Interviewer: The target is a DUF2231 domain-containing protein from Cellulomonadaceae.

Target sequence: MTTPDGPRHLDPDPDSTTGRTDAPPLVGLALRLEDEERLDPVVDALRPLARSLVSDPARRAVLLGRQMGHSLHPLLTDVPIGTWVSALALDVVGGRSARPAARRLIGLGILAAVPTAVTGLADWSHTSQRNSRVGVVHAAGNTVGLLLFGASWIARGRGHHARGVTLGMLGGAAAGASGFLGAHLSLARNVNARDEAFADSLPAAGADRTGEELTV

Starting minibinder: LSELRKFAAKFPIEVLELQLEEAKDDGDDDDVEAYEATLEVFESFDNGNPNPEEVFEFFAFLRR

The predicted pose of the binder on its target:
């Protein structure tokens, strides 16, 4: 009996789960990015680098946060996000006397972005192709944000406060948009989300499988 | 979602307008120039008519 299981039965039904016409716009955006095959050359070029990063078992365990029972990367993101949001807040409410503090916060976030990016690359190294596509867009958005905060830090150091504020606002927008994709990977797709001891946690309704895309 | 997108476009412009007025009150000519250039570009995106060449020149200006 082959009729219900035909390999050519992949056409989307408007009333099925695939190709939902009632999906919220941002869900639709994430799904389109997952299916964007034009990202594959970038994914395939970066994957060997990421897999080299986690080739040593001891380094892999540290970078993936295995000793904590969940991914280290999202924890580390608190530092760039916290310092950059605080700097932008000081730009709005801190006045002239807060300008050196805002610049220092941006600098701390830039420094923290390095280990944050390394752990993110490690999390990404063994994702499915669909999650890998979203991950490179996320990494590109974070890179744009980092460059803009770097330019802000430099402009502020040269005495160009308003240029620094503008570049920081643009950096924050890029990082924020990228943060949406990061949350998609960690919360909606459960990339490196939990130790197998916690596998009995049920995903939200409609969520994909957990853990099978990461074998570390 | 349309209301969220409108807020995201308008809120930065309102912040920049407040910052511009403070820079004018302080006599910070360099900051005034930078905020005015920023507002011109941000408003072009809000109006749906951005020019890639003008955006490139704007980033070149910010780097100076």
């Amino acid at each position: 009996m082959t009729t219900p299981d035909g390999p050519r039965h992949l056409d989307p039904d408007p009333d099925s789960t695939t190709g939902r016409t009632d999906a919220p716009p941002l869900v639709g955006l994430a799904l389109r990015l997952e299916d964007e095959e034009r990202l594959d050359p970038v994914v395939d070029a970066l994957r060997p680098l990421a897999r080299s990063l986690v080739s040593d078992p001891a380094r892999r365990a540290v970078l993936l946060g295995r000793q904590m029972g969940h991914s280290l990367h999202p924890l580390l993101t608190d530092v760039p996000i916290g310092t950059w949001v605080s700097a932008l807040a000081l730009d709005v409410v801190g006045g002239r006397s807060a300008r050196p503090a805002a610049r220092r916060l941006i600098g701390l976030g830039i420094l923290a972005a390095v280990p944050t990016a390394v752990t993110g690359l490690a999390d990404w190294s063994h994702t499915s192709q669909r999650n890998s596509r979203v991950g490179v867009v996320h990494a590109a958005g974070n890179t744009v944000g980092l460059l803009l905060f770097g330019a802000s830090w430099i402009a502020r150091g040269r005495g160009h406060h308003a240029r620094g504020v503008t570049l920081g606002m643009l950096g924050g927008a890029a990082a924020g948009a990228s943060g949406f994709l990061g949350a998609h990977l960690s919360l909606a797709r459960n990339v490196n989300a939990r130790d197998e001891a916690f596998a009995d946690s049920l995903p939200a309704a409609g969520a994909d499988r957990t853990g099978e895309e990461l074998t570390v | 979602l349309s209301e969220l997108r409108k807020f995201a476009a308008k809120f930065p412009i309102e912040v920049l307008e407040l910052q511009l007025e403070e820079a004018k009150d302080d006599g910070d000519d360099d900051d005034v120039e930078a905020y005015e250039a920023t507002l011109e570009v941000f408003e072009s995106f809000d109006n749906g008519n951005p020019n890639p060449e003008e955006v490139f020149e704007f980033f070149a200006f910010l780097r100076r």

Designer: However plausible they seem, the structures and binding effects here are all computed predictions, not measurements.

Interviewer: Is binding enhanced by the binder mutations D28E and F42W?

Designer: No, predicted binding is greatly diminished. The binder's loop residue D28 forms a salt bridge with target R96, and its F42, in helix 3, rests against target L170. Both replacements are larger and may fit poorly, but the variant has no reliable pose to show it. The starting design remains the current lead.

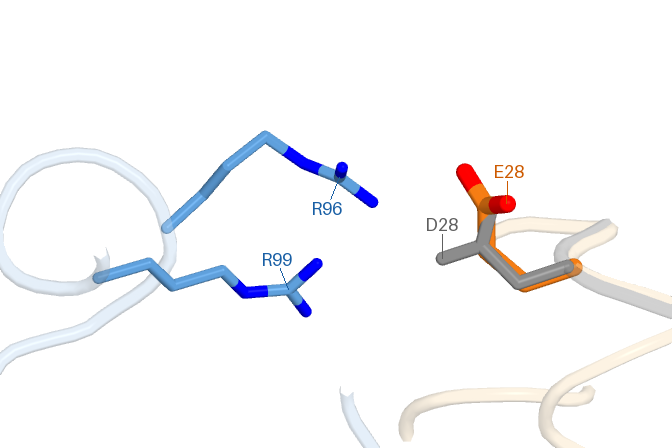
D28E laid onto the earlier design's pose near target R96 and R99, with the old side chain gray, the new one orange and target residues blue. In every panel, a dashed line is a polar contact in that particular model; some don't hold up in repeat predictions, and the text doesn't count them.

Interviewer: How does A34F with R64A compare with the current lead in affinity?

Designer: It is predicted to fall short. In the lead, A34 of helix 3 sits against target A162, and the backbone of the terminal R64 hydrogen-bonds to target R163. A phenyl ring might crowd the space a methyl group fills, though the variant's placement is uncertain.

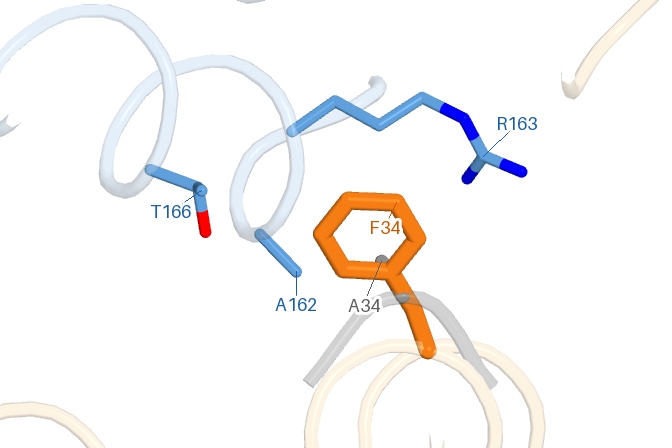
A34F beside target A162, R163 and T166.

Interviewer: Which binds more tightly, the current lead or the variant with P12F and D28E?

Designer: The lead does, as modelled. Its P12, in helix 2, only grazes target M169, while D28E lengthens the side chain paired with target R96. No dependable complex emerges, so the contacts cannot explain the loss.

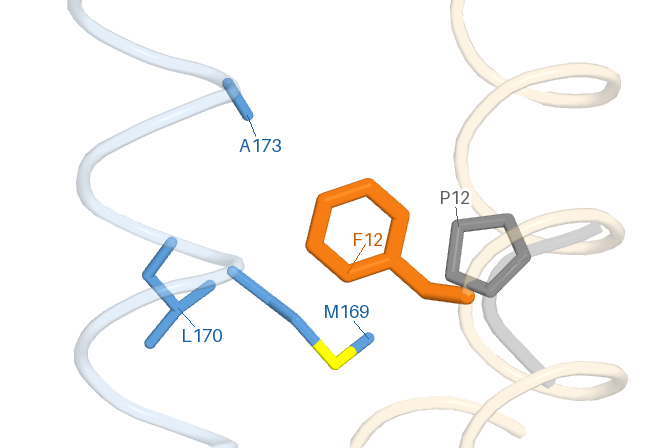
P12F near target M169, L170 and A173.

Interviewer: Do V15I and Q19Y enhance binding?

Designer: No, computed binding drops sharply. On the lead's helix 2, V15 brushes target V92 and Q19 hydrogen-bonds to the backbone of target D91. Added bulk could disturb that close approach, but the new contacts cannot be assigned.

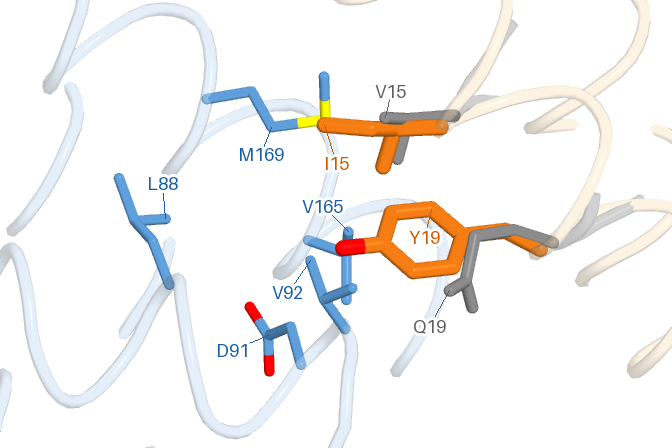
Q19Y and V15I with target L88, D91, V92, V165 and M169.

Interviewer: Where does D31F with R64W stand against the current lead?

Designer: Far below it in predicted affinity. The binder's D31, in helix 3, lies against target A162 and hydrogen-bonds to its backbone, a bond that a phenylalanine side chain cannot make. That may matter, but the pose is unresolved and R64W also alters the end that meets target R163.

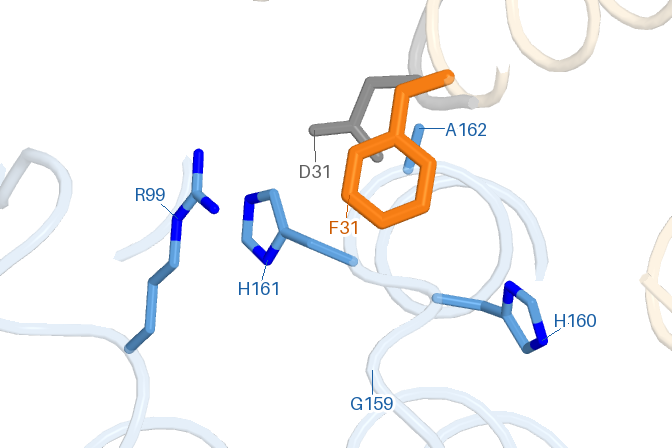
D31F laid onto the earlier design's pose, with target R99, G159, H160, H161 and A162.

Interviewer: Compare L16F plus R63F with the current lead. Which binds more tightly?

Designer: The variant, by a wide predicted margin. In binder helix 2, L16 touches target M169, whereas F16 reaches T166 as well. In helix 4, R63 has no lasting partner, but F63 settles against target A151 and L167. The extra nonpolar contact probably outweighs losing the backbone bond from binder R64 to target R163, though neither mutation can be credited alone. Both carry forward.

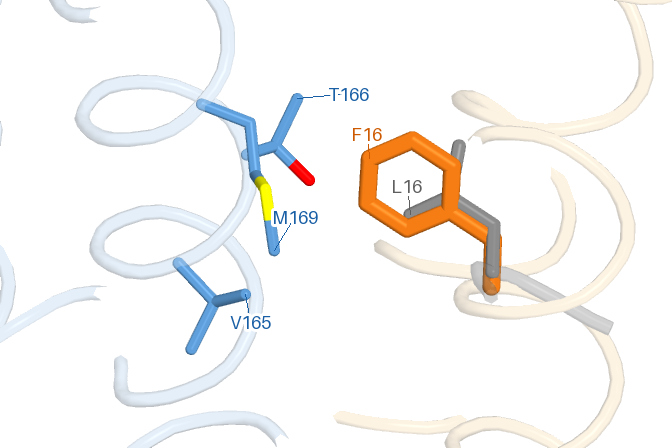
L16F beside target V165, T166 and M169.

Interviewer: Is binding enhanced by adding Y35F and F59L?

Designer: No, it is expected to diminish. In binder helix 3, F35 keeps the tyrosine's contacts with target A162 and V165. In helix 4, L59 loses the hold F59 has on target L170, perhaps because leucine has less reach. The binder's R64 also comes near target R163, putting positive charges together. The lead stands.

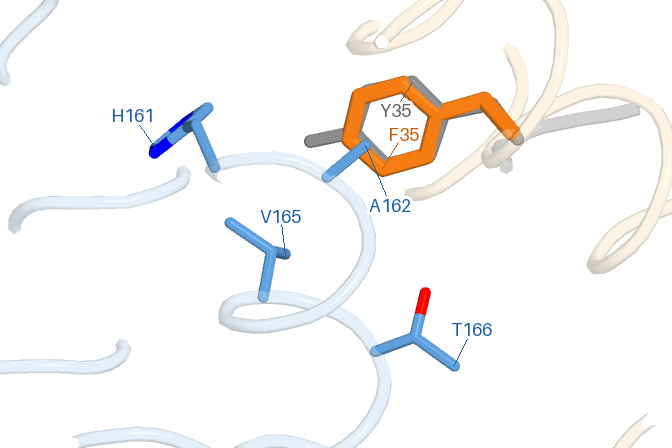
Y35F with target H161, A162, V165 and T166.

Interviewer: How does Q19L with D26Y compare in affinity?

Designer: It outperforms the current lead in the prediction. In binder helix 2, L19 gives up the hydrogen bond to target D91 and only skims D91, V92 and V165. Y26 trades a salt bridge for packing against target R96, plausibly because an aromatic ring suits arginine's flat, charged end. Binder A34 gains contact with target R163, although binder R64 sits near that like charge. The pair joins the lead, with their separate contributions unknown.

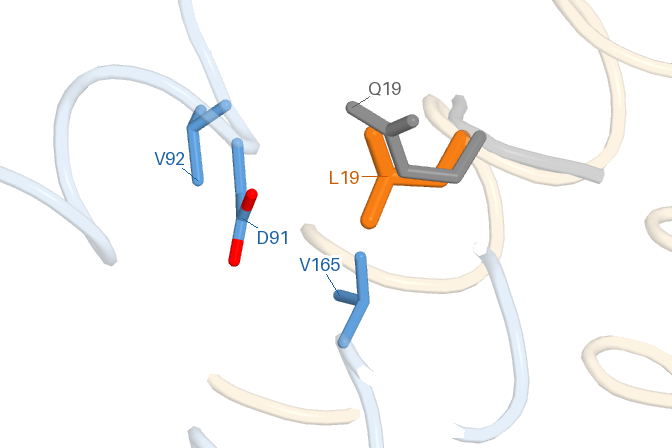
Q19L near target D91, V92 and V165.

Interviewer: Which is the tighter binder, this lead or its Y26Q and D30H variant?

Designer: The lead is predicted to be. The variant's Q26 hardly reaches target R96, and H30, in helix 3, loses the hydrogen bond that D30 makes to target H160. Binder A34 also leaves target R163. Any of these losses could contribute.

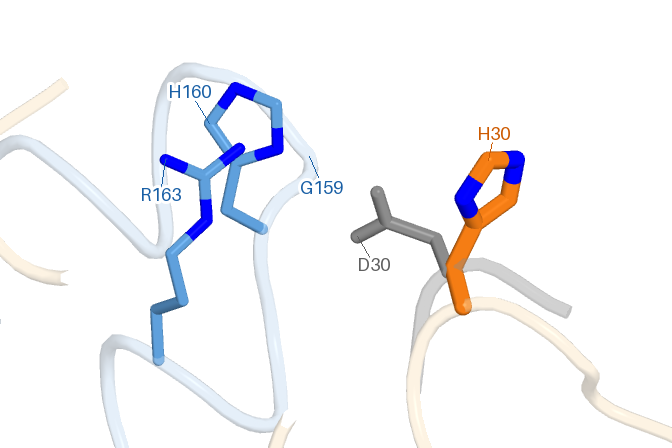
D30H near target G159, H160 and R163.

Interviewer: Do D28V and F61W strengthen binding?

Designer: No, modelled binding weakens. Valine removes the binder loop's salt bridge to target R96. In helix 4, W61 retains the packing and backbone bond of F61 with target R163, while binder A34 loses touch with that arginine. The missing charge is a likely cause, though this step does not isolate it.

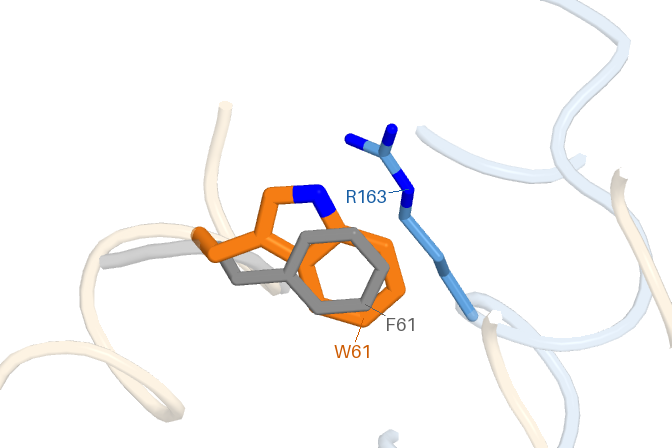
F61W beside target R163.

Interviewer: How does Y26D with L62F measure up to the current lead?

Designer: Its predicted affinity falls far short. Binder D26 makes only glancing contact with target R96, without recovering its original salt bridge. In helix 4, F62 meets target R163, T166 and L167 just as L62 does, but neighboring F61 loses its backbone bond to R163, suggesting that the ring shifts the helix. New contacts from binder F58 to target T166 and L170, and a salt bridge from binder D30 to target R163, apparently fail to compensate.

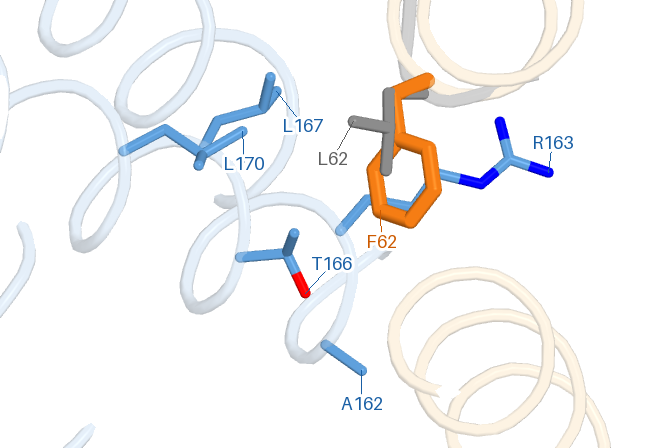
L62F among target A162, R163, T166, L167 and L170.

Interviewer: Between the current lead and D31E with T38N, which binds more tightly?

Designer: The lead, by prediction. In binder helix 3, E31 keeps the salt bridges that D31 now makes with target R96 and R99, but loses the bond to the A162 backbone, so length seems to matter alongside charge. N38, like T38, touches and hydrogen-bonds to target T166. Binder D30 also loses its bond to target H160, and binder A34 parts from target A162 and R163.

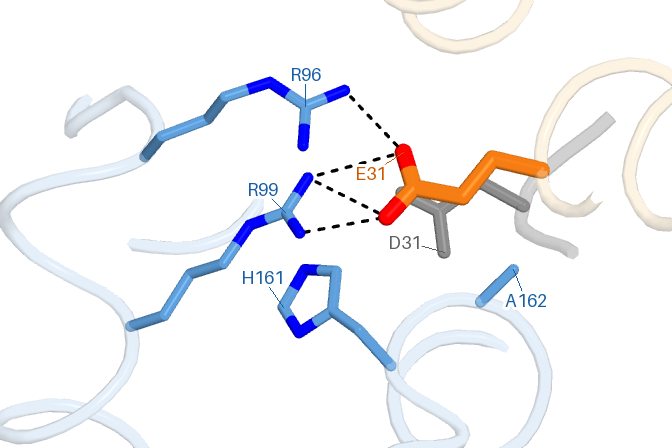
D31E with target R96, R99, H161 and A162.

Interviewer: Is binding enhanced by D28E with A34P?

Designer: No, it is predicted to be much weaker. Binder E28 preserves the salt bridge to target R96 and adds packing, while P34 still meets target A162 and R163. However, binder Y26 and D30 lose their partners, R96 and H160. Proline may distort helix 3, but every variant containing D28E has also lost, so the blame is unclear.

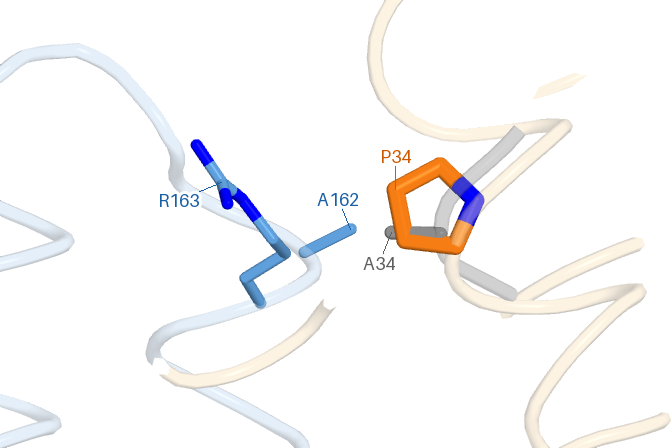
A34P beside target A162 and R163.

Interviewer: How does the affinity compare when Y26D is paired with T38N?

Designer: It comes out far below the current lead in the predictions. Binder D26 again scarcely touches target R96, while N38 maintains the contacts with target T166. Packing disappears between binder F16, A34 and Y35 and target T166, R163 and V165, respectively. Each step replacing Y26 loses, which suggests the ring matters, although it never changes alone.

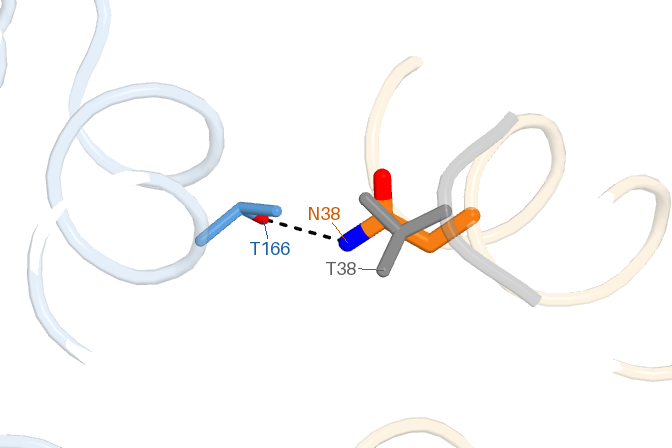
T38N beside target T166.

Interviewer: Compare Y35M plus L62R with the current lead. Which holds the target more tightly?

Designer: The lead, by a large computed margin. Its Y35 covers target A162 and V165, and its L62 nestles among target R163, T166 and L167. Arginine would bring positive charge beside R163, and methionine removes a ring. Either could hurt, but there is no trustworthy pose for the variant.

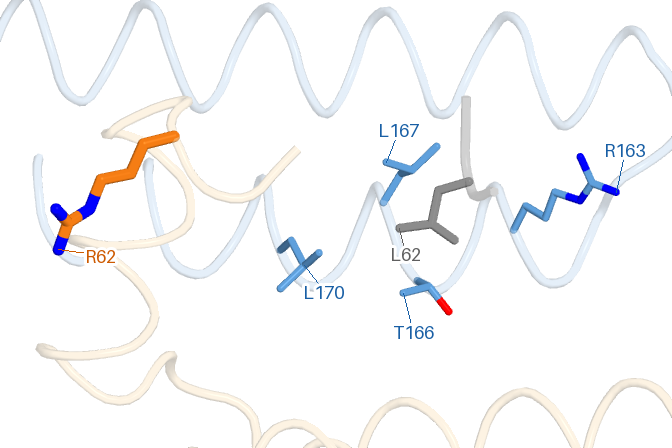
L62R laid onto the earlier design's pose, with target R163, T166, L167 and L170.

Interviewer: Do A34E and F61Y enhance binding?

Designer: No, predicted binding diminishes. Binder E34 keeps alanine's contacts and adds a salt bridge to target R163, and binder R64 no longer sits by that arginine. Y61 still touches and hydrogen-bonds to R163, though the backbone bond is gone, and binder D30 loses its bond to target H160. The new charge pair may not repay those disturbances. The lead is unchanged.

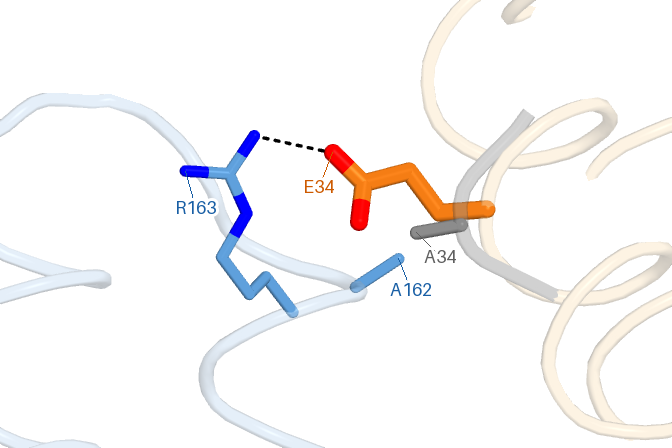
A34E beside target A162 and R163.

Interviewer: How does F11N with F61Y compare with the current lead?

Designer: It is predicted to outperform it, and both mutations are kept. Binder loop position 11 has no stable target contact before or after. Y61 preserves the packing and backbone bond with target R163, and binder V15 now rests against target V92. The contacts offer little explanation, so the effect may be indirect. Since F61Y also appears in a losing pair, it cannot simply take the credit.

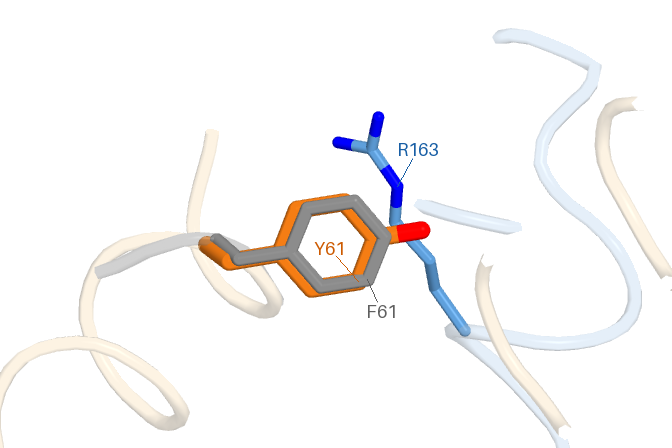
F61Y beside target R163.

Interviewer: Which design is best overall?

Designer: The one carrying F11N, L16F, Q19L, D26Y, F61Y and R63F. It is predicted to bind far better than the start, with a confidently modelled interface.

Final sequence: LSELRKFAAKNPIEVFELLLEEAKDYGDDDDVEAYEATLEVFESFDNGNPNPEEVFEFFAYLFR

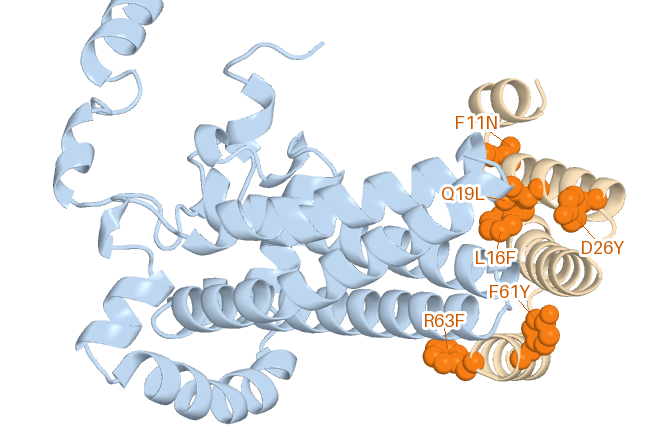
The whole final complex, with the target pale blue, the binder pale orange and side chains that differ from the start as orange spheres.

Interviewer: What does this target want from a binder?

Designer: The predictions favor broad nonpolar coverage of its helices. Binder F16 covers target T166 and M169, binder F42 and F59 meet target L170, and binder F63 lies against target L148, A151 and L167. The binder's A34, Y35, T38 and L62 fit along the target stretch from A162 to L167, and its aromatic residue at 61 lies against target R163. Binder K6, F7 and V15 engage the patch at target V92 and V93.

At the polar patch, they favor short acids and a ring: binder D28 and D31 pair with target R96 and R99, binder D30 hydrogen-bonds to target H160, and binder Y26 leans on target R96.

Because the mutations come in pairs, the cautions are inferences. The predictions disfavor removing or lengthening those acids, replacing binder Y26 or T38, shrinking F59, enlarging A34 or making it proline, and putting a ring or positive charge at 62. They tend to favor added packing that leaves this close fit intact.